Scientist: The surface this minibinder covers is mostly one helix of a Caenorhabditis T20D4.11-like domain-containing protein, where hydrophobic side chains run between charged ones, plus a neighbouring patch.

Target: MLNSLTFLAFPAFFIISISTKSAPKCESLNFRRNTKCLFKEMVLANDIVVSNLSDKQVLEKLHNSCESLKKCYETMPCQNPEVIQKVNKLKSVSESFNSLSEGFSVCSQKIENMRGKCKPRTTCDNMFGDNNCAREGIIDKCSEEEWIGFRDSMIRIMSLADPHCSLERYRKI

Starting binder: DDDDDDDSEEAIEEAAELFRRIAELAKDPEDEENQKKIREVVEELISFDKDDFPDDYQDLLEKGRENYKKNPEGVWIFVFLFG

A model of the two together, with the target as the first chain:
């Protein structure tokens, strides 16, 4: 009985509180801007998927797109918690693209010829290639420090995109 | 800043409702039925006539449409990252 009451009451109360206590005036003030920002998000999301994340110029373009989208949310007339959360998410993603662009550019040139040999699929199971071959190549041609920077940036981007993927295992190897 | 902005308000309201629908479905994004519905809503979003929107939206809508056609699966990055 206690477990059933807690089970039924807690979800219903939580849902009702969120729905009725959201700030309708805030959403109305943000209406136009929020819709524009959502279109920008949809465009950026697809650009991330189709982009060669080893290309410095592509990474700089993605960084600039993230900053533009972050500014779209930062300039919302009403800064409710949902908007603040999106700004923080976009800040994290933007920093990851910038880190890859600046911290990986020299290394990227050194590993150019291994791209046909090691093909990461950017999926939870094969994010850094068969048998973690991207790690081996980056450490061999560049350094462990550059591998750690690359790894952490990619995990940050993909953990925000797929929170159910256990990418932390890559930090332990 | 004329009557064109007021006429465009209806198109923006329709798009906003579709985005709201995606946000609701995205509360359980691993549900395969929700995934199908999200795809259907995105198809509707990219079907808008860009001329119904303000000028500063039209390039975004056009690019979103082209991007979706090239890779429909990109919607999932949008759902997980920003939804």
């Amino acid at each position: 009985m206690l477990n059933s009451l807690t089970f039924l009451a807690f979800p219903a109360f939580f849902i009702i509180s969120i729905s009725t206590k959201s700030a309708p005036k805030c959403e109305s003030l943000n209406f136009r801007r929020n819709t524009k920002c959502l279109f920008k998000e949809m465009v950026l999301a697809n650009d991330i998927v189709v982009s060669n994340l080893s290309d410095k110029q592509v990474l700089e373009k993605l960084h600039n797109s993230c900053e533009s989208l972050k500014k779209c949310y930062e300039t919302m007339p009403c800064q409710n918690p949902e908007v603040i959360q999106k700004v923080n998410k976009l800040k994290s993603v933007s920093e990851s693209f910038n880190s890859l662009s600046e911290g990986f550019s020299v290394c990227s040139q050194k590993i150019e010829n291994m791209r046909g040999k090691c093909k990461p699929r950017t999926t939870c199971d094969n994010m850094f290639g068969d048998n973690n071959c991207a790690r081996e190549g980056i450490i061999d041609k560049c350094s462990e420090e550059e591998w750690i920077g690359f790894r952490d940036s990619m995990i940050r981007i993909m953990s925000l995109a797929d929170p159910h993927c256990s990418l932390e295992r890559y930090r332990k190897i | 800043d004329d009557d064109d902005d007021d006429d465009s308000e209806e198109a923006i309201e329709e798009a906003a409702e579709l985005f709201r629908r995606i946000a609701e479905l995205a509360k359980d994004p691993e549900d395969e039925e929700n995934q199908k519905k999200i795809r259907e809503v995105v198809e509707e979003l990219i079907s808008f006539d860009k001329d119904d929107f303000p000028d500063d939206y039209q390039d975004l809508l056009e690019k979103g449409r082209e991007n979706y056609k090239k890779n429909p699966e990109g919607v999932w990055i949008f759902v997980f990252l920003f939804g």

Colleague: The structures and outcomes here all come from computation, not experiment. Swaps are always in the binder, and the residues they touch are the target's. Each step builds on the parent sequence, the best design so far.

Scientist: Take A16G/E30D/F80R. Binder A16 touches target F31, E30 grazes H164, and F80 covers A161 and P163. Does the variant retain, exceed or fall short of the starting design's predicted binding?

Colleague: It retains it, so the parent sequence stays. G16 only brushes T35, D30 hydrogen-bonds to H164, and R80 keeps P163. Gains and losses may cancel.

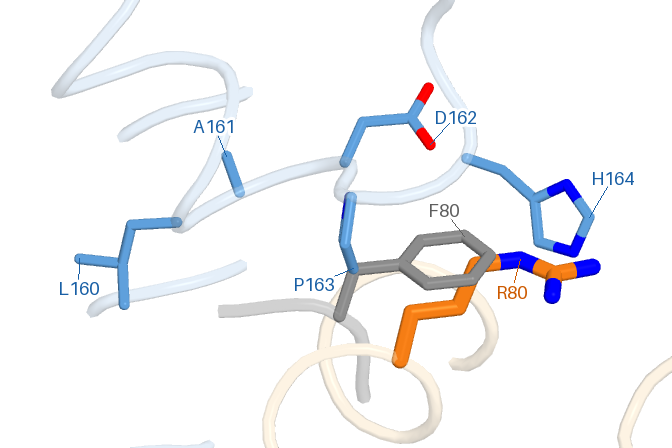
F80R near target A161 and P163, with the old side chain gray, the new orange and target residues blue. Dashes in these pictures mark polar contacts in a single prediction; a bond that most other predictions lack is treated as absent in the text.

Scientist: Binder F19, Y57 and L60 surround target F39, with Y57 and L60 also touching K36. Does F19K/Y57H/L60K hurt predicted binding?

Colleague: Yes, badly, and no reliable pose emerges. Lysines probably suit this aromatic, positively bordered patch poorly, though no single swap can be blamed.

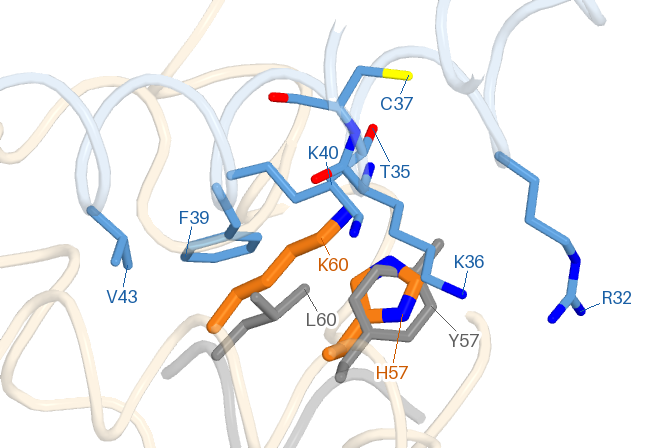
Y57H/L60K overlaid on the earlier pose, near target K36, F39 and K40.

Scientist: In helix 3, binder K63 touches target V43 and pairs with D47, while Y68 grazes N46. How does K63Y/Y68E compare in predicted affinity?

Colleague: It falls short. Y63 hydrogen-bonds to D47, E68 makes no lasting contact, and the binder shifts. Losing a salt bridge while adding negative charge near D47 may be responsible.

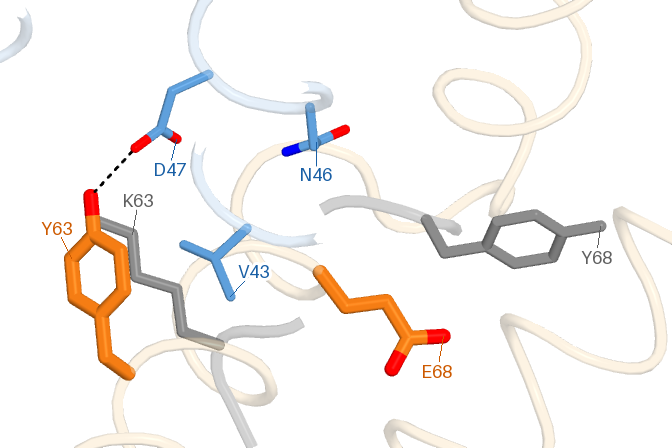
K63Y/Y68E beside target V43, N46 and D47.

Scientist: Binder E30 grazes target H164, D56 pairs with K36, and F82 nestles among E41, L44, L69 and L90. Does E30H/D56E/F82K tighten or loosen the modelled complex?

Colleague: Neither. H30 still grazes H164, E56 loses the salt bridge, and K82 moves to L38. The contacts don't explain why these losses cost so little.

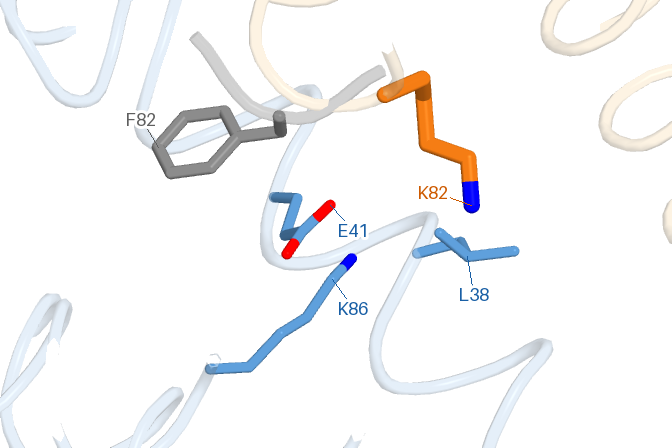
F82K near target L38, E41 and K86, with the old binder overlaid on the new pose.

Scientist: Binder G64 skims target V43, L81's backbone hydrogen-bonds to K89, and G83 has no regular partner. Does G64I/L81F/G83Q retain, exceed or fall short of the parent sequence's predicted binding?

Colleague: It exceeds it and becomes the parent sequence. I64 meets F39, M42 and V43, F81 adds I48 and A161, and Q83 brushes K89. Together the swaps probably bury more hydrophobic surface.

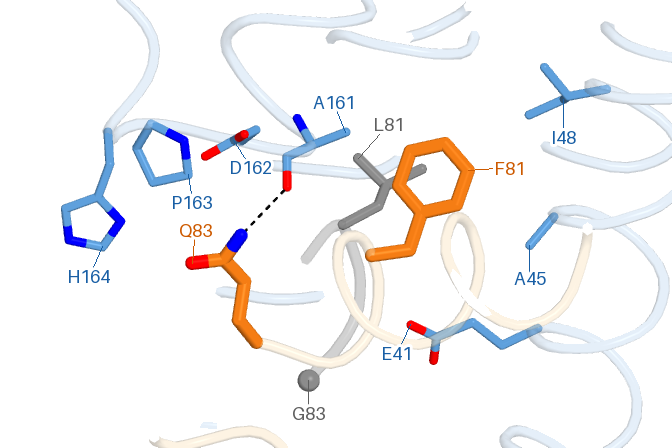
L81F/G83Q near target E41, I48 and A161.

Scientist: Binder E9 pairs with target R32, L60 rests on F39 and K40, and F80 now grazes K89 and A161. Does E9Y/L60S/F80R hurt predicted binding?

Colleague: No, it is essentially unchanged, and the swaps aren't kept. Y9 lies against R32, S60 still reaches F39, and R80 hardly engages. A small, uncharged residue seems tolerable at binder position 60.

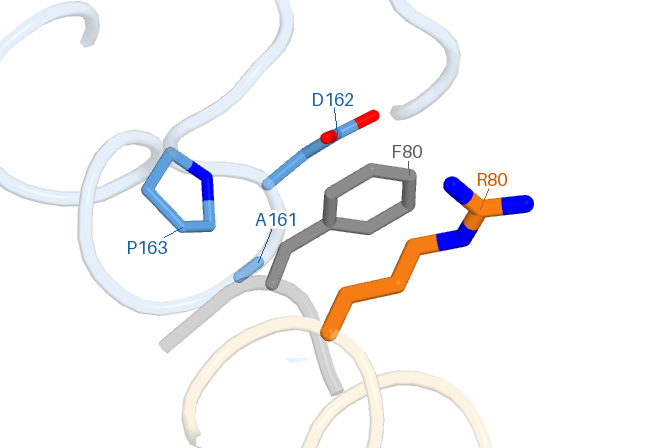
F80R beside target A161, D162 and P163.

Scientist: In helix 4, binder I77 touches target A45 and V49, while F80 has only those glancing contacts. How does I77F/F80R compare in predicted affinity?

Colleague: It outperforms the parent sequence and replaces it. F77 keeps both partners and adds I48, T122 and A161, while R80 stays peripheral. Binder Q83 also gains a hydrogen bond to E41. The ring plausibly spans this largely nonpolar patch better, though neither swap appears alone.

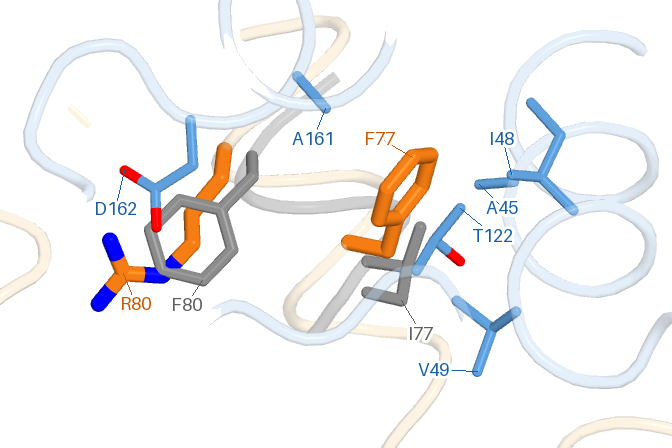
I77F/F80R near target I48, V49, T122 and A161.

Scientist: In helix 1, binder D7 and A11 lack stable contacts, whereas F19 touches target L38, F39 and M42. Does D7I/A11S/F19K tighten or loosen the modelled complex?

Colleague: It loosens it. I7 and S11 remain unengaged. K19 keeps L38 and hydrogen-bonds to N34, but loses F39 and M42 and approaches K86. Lost packing and charge repulsion are likely causes.

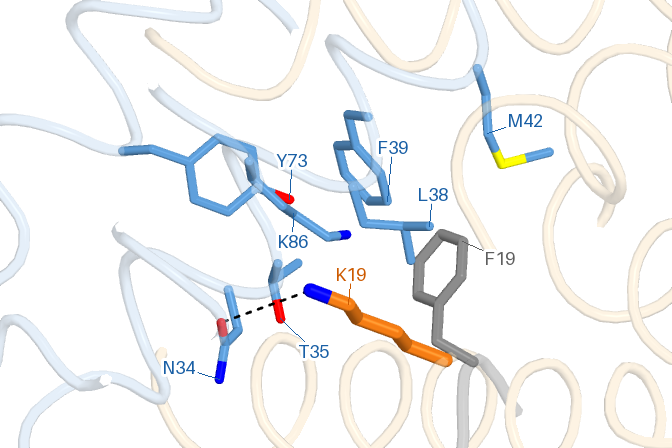
F19K among target N34, L38, F39, M42 and K86.

Scientist: Binder I12 touches target F31, R32 and T35, E13 touches F31, and F78 meets E41 and M42. Where does I12A/E13K/F78M stand in predicted binding?

Colleague: Far short of the parent sequence. A12 and K13 touch only F31, M78 meets M42 and A45, and binder E9 loses its salt bridge. Thinner packing at two separate sites may add up.

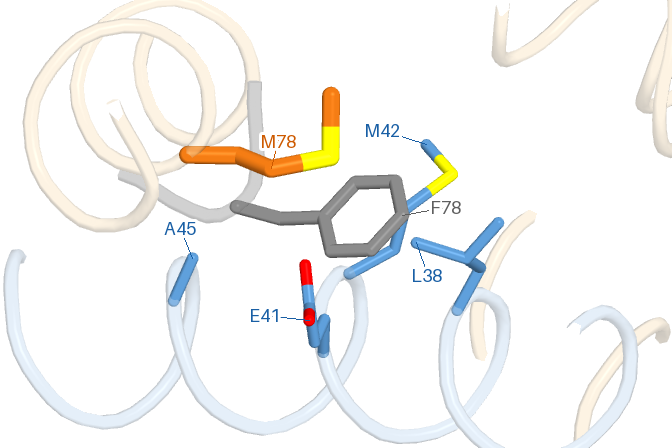
F78M beside target E41, M42 and A45.

Scientist: Binder L45 lies against target F39 and M42, L60 against F39 and K40, and Q83 hydrogen-bonds to E41. Does L45K/L60F/Q83I hurt predicted binding?

Colleague: Yes, severely, leaving no trustworthy pose. Burying a charge at binder position 45 is one possible cause, but there are no contacts to check.

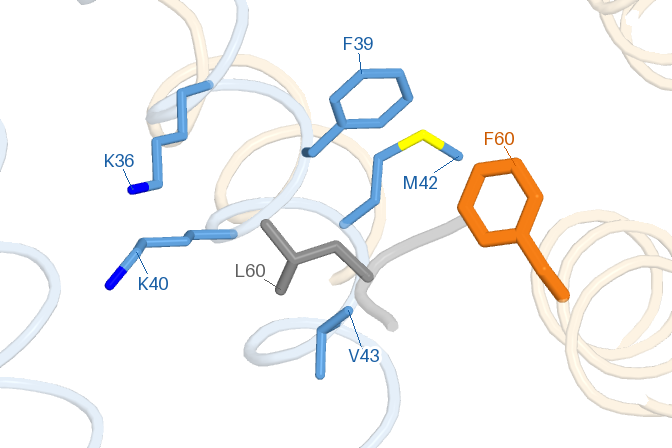
L60F overlaid on the earlier pose, near target F39, K40 and V43.

Scientist: Binder L60 has those same partners, and G74 skims target A45 and N46. How does L60K/G74V compare in predicted affinity?

Colleague: It falls far below the parent sequence. K60 adds V43 but brings its charge near K40, while V74 presses on N46 and V49. Repulsion, crowding where glycine left room, or both could explain it.

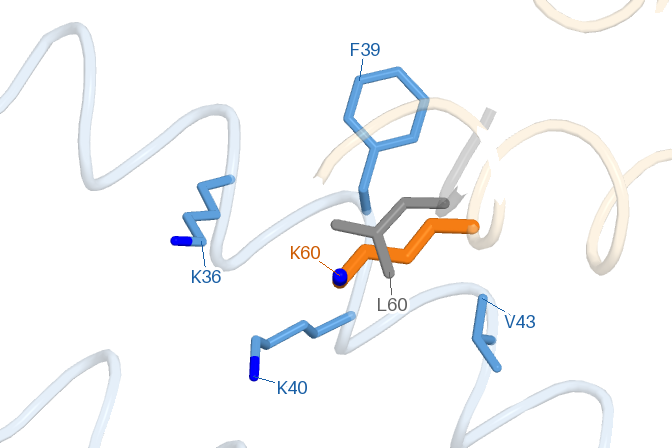
L60K near target K36, F39, K40 and V43.

Scientist: Binder I12 sits on target F31, R32 and T35, while F19 and L60 flank F39. Does I12H/F19S/L60W tighten or loosen the modelled complex?

Colleague: It loosens it. H12 gains a hydrogen bond to T35 and W60 reaches V43, but S19 merely brushes L38. The additions may not repay the missing ring.

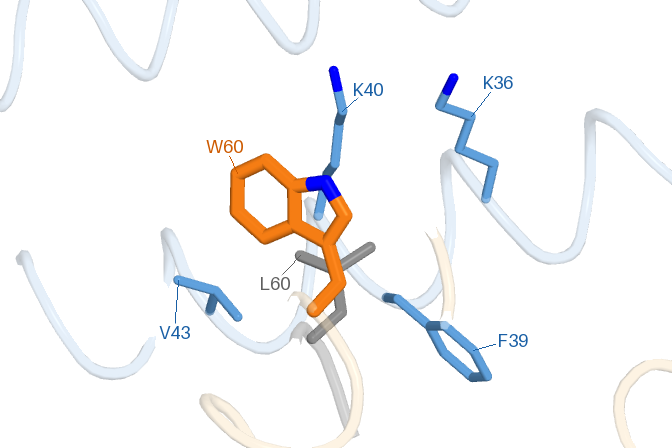
L60W beside target F39, K40 and V43.

Scientist: Binder N67 hydrogen-bonds to target N46, and F81 now touches K89, V93, L160 and A161. Does N67R/F81L retain, exceed or fall short of the parent sequence's predicted binding?

Colleague: It retains it, without displacing the parent sequence. R67 forms a salt bridge with D47, perhaps offsetting the smaller L81, which keeps only L160 and A161.

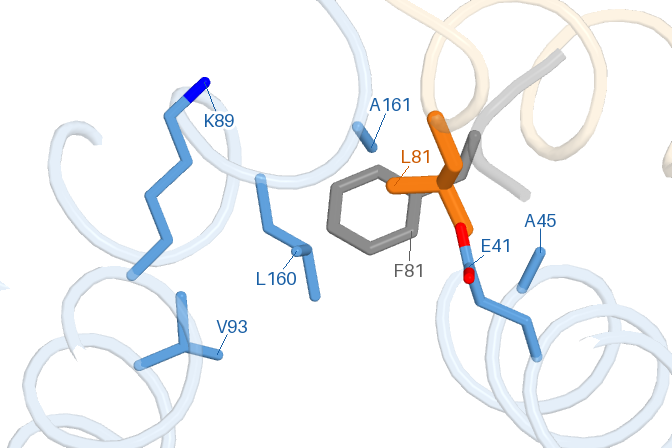
F81L near target K89, V93, L160 and A161.

Scientist: Binder D5 has no steady partner, E13 touches target F31, and N67 bonds to N46. Does D5E/E13I/N67L hurt predicted binding?

Colleague: No, it is about the same, so the parent sequence stays. E5 remains free, I13 keeps F31, and L67 rests on V43 and N46. Packing may substitute for the hydrogen bond.

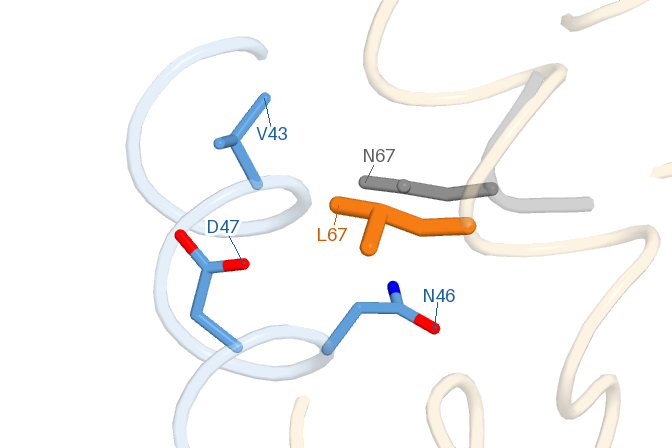
N67L beside target V43, N46 and D47.

Scientist: Binder A16 touches target F31, and F78 meets E41 and M42. Y57 bonds to R32's backbone and covers T35, K36 and F39. How does A16Q/Y57E/F78R compare in predicted affinity?

Colleague: It falls short. Q16 hydrogen-bonds to T35 and F31's backbone, E57 keeps only K36 and F39, and R78 moves to A45 and V49. Binder F77 loses A45 and I48, suggesting disturbed packing along helix 4.

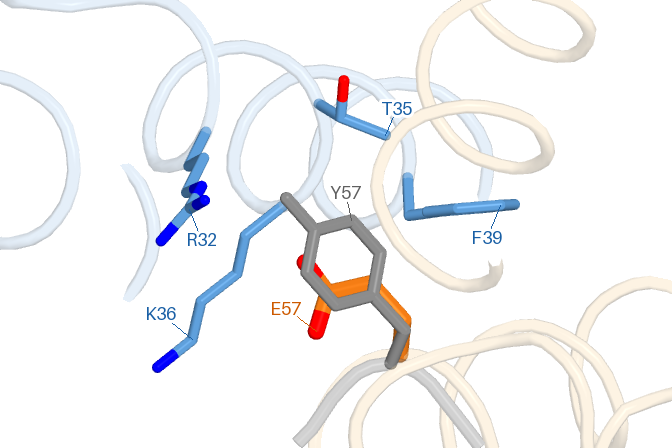
Y57E near target R32, K36 and F39, with the old binder overlaid on the new pose.

Scientist: Binder E9 and Y57 both hold target R32, by salt bridge and hydrogen bond respectively. Does E9Y/Y57E tighten or loosen the modelled complex?

Colleague: Neither, and the parent sequence stands. Y9 lies on F31 and R32, and E57 again keeps K36 and F39. Unless Y9 compensates, the previous step's loss probably involves A16Q or F78R.

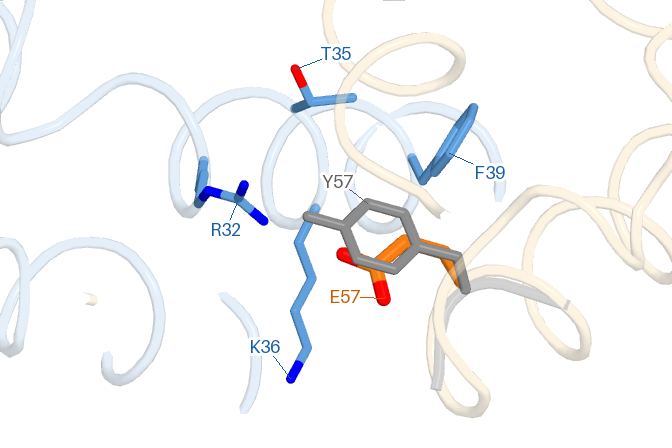
Y57E beside target R32, T35, K36 and F39.

Scientist: Binder D5 is free, E13 touches target F31, and F19 covers L38, F39 and M42. Where does D5E/E13K/F19H stand in predicted binding?

Colleague: Level with the parent sequence, which stays. E5 grazes R32, K13 keeps F31, and H19 holds L38 and F39. Histidine's ring seems to preserve packing that lysine and serine lose.

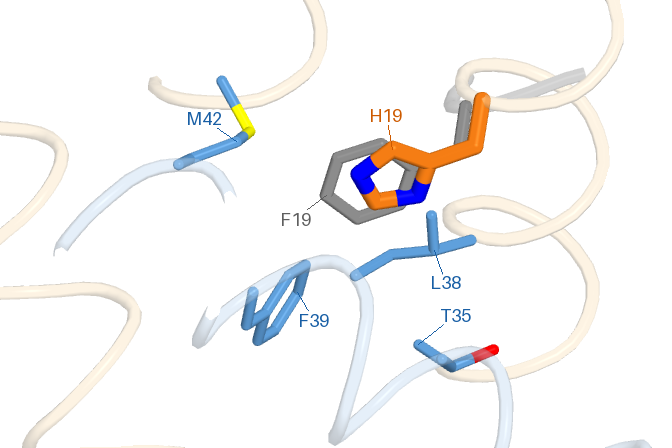
F19H near target L38, F39 and M42.

Scientist: Binder L45, in helix 2, touches target F39 and M42, and N67 bonds to N46. Does L45W/N67L hurt predicted binding?

Colleague: Yes, greatly. W45 keeps only F39, L67 touches N46, and the pose moves, taking binder F77 off I48 and A161. Since an earlier step tolerates N67L, tryptophan's bulk is the likelier cause.

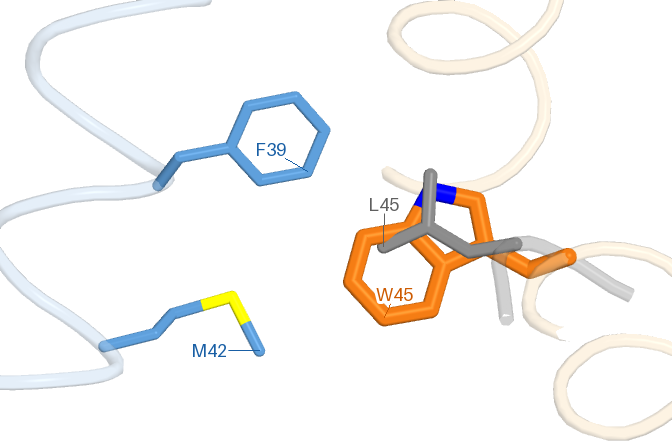
L45W beside target F39 and M42.

Scientist: Which design is best overall?

Colleague: The one carrying G64I/L81F/G83Q and I77F/F80R. It is predicted to bind far better than the start, with a confidently modelled interface.

Its sequence: DDDDDDDSEEAIEEAAELFRRIAELAKDPEDEENQKKIREVVEELISFDKDDFPDDYQDLLEKIRENYKKNPEGVWFFVRFFQ

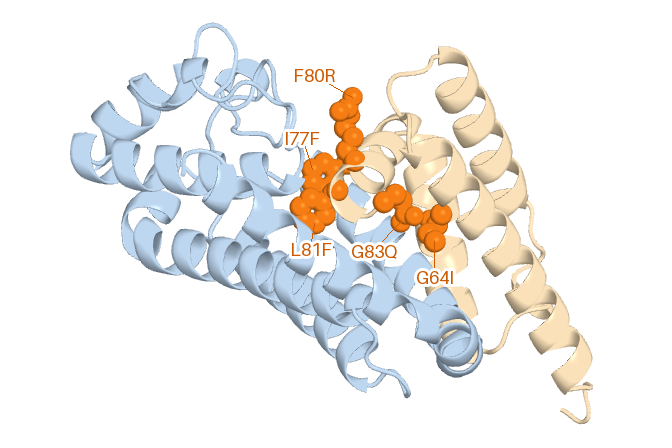
The final complex, with the target pale blue, the binder pale orange and side chains changed from the start as orange spheres.

Scientist: So what does this target want from a binder?

Colleague: The predictions favor broad hydrophobic coverage. Around target F39, M42 and V43, that means a ring at binder position 19 and medium aliphatic side chains at 45 and 64, with leucine at 60, where serine is also tolerated. Helix 4 does best with phenylalanine at 77, reaching target I48 and A161, phenylalanine at 78, and a hydrophobic residue at 81. Binder I12 looks worth keeping against target F31, while binder positions 9, 13, 67 and 80 accept varied chemistry.

Because the swaps come in groups, the warnings are inferences. The predictions disfavor lysine at binder positions 19, 45 and 60, tryptophan at 45, and giving up the ring at 19 or 78.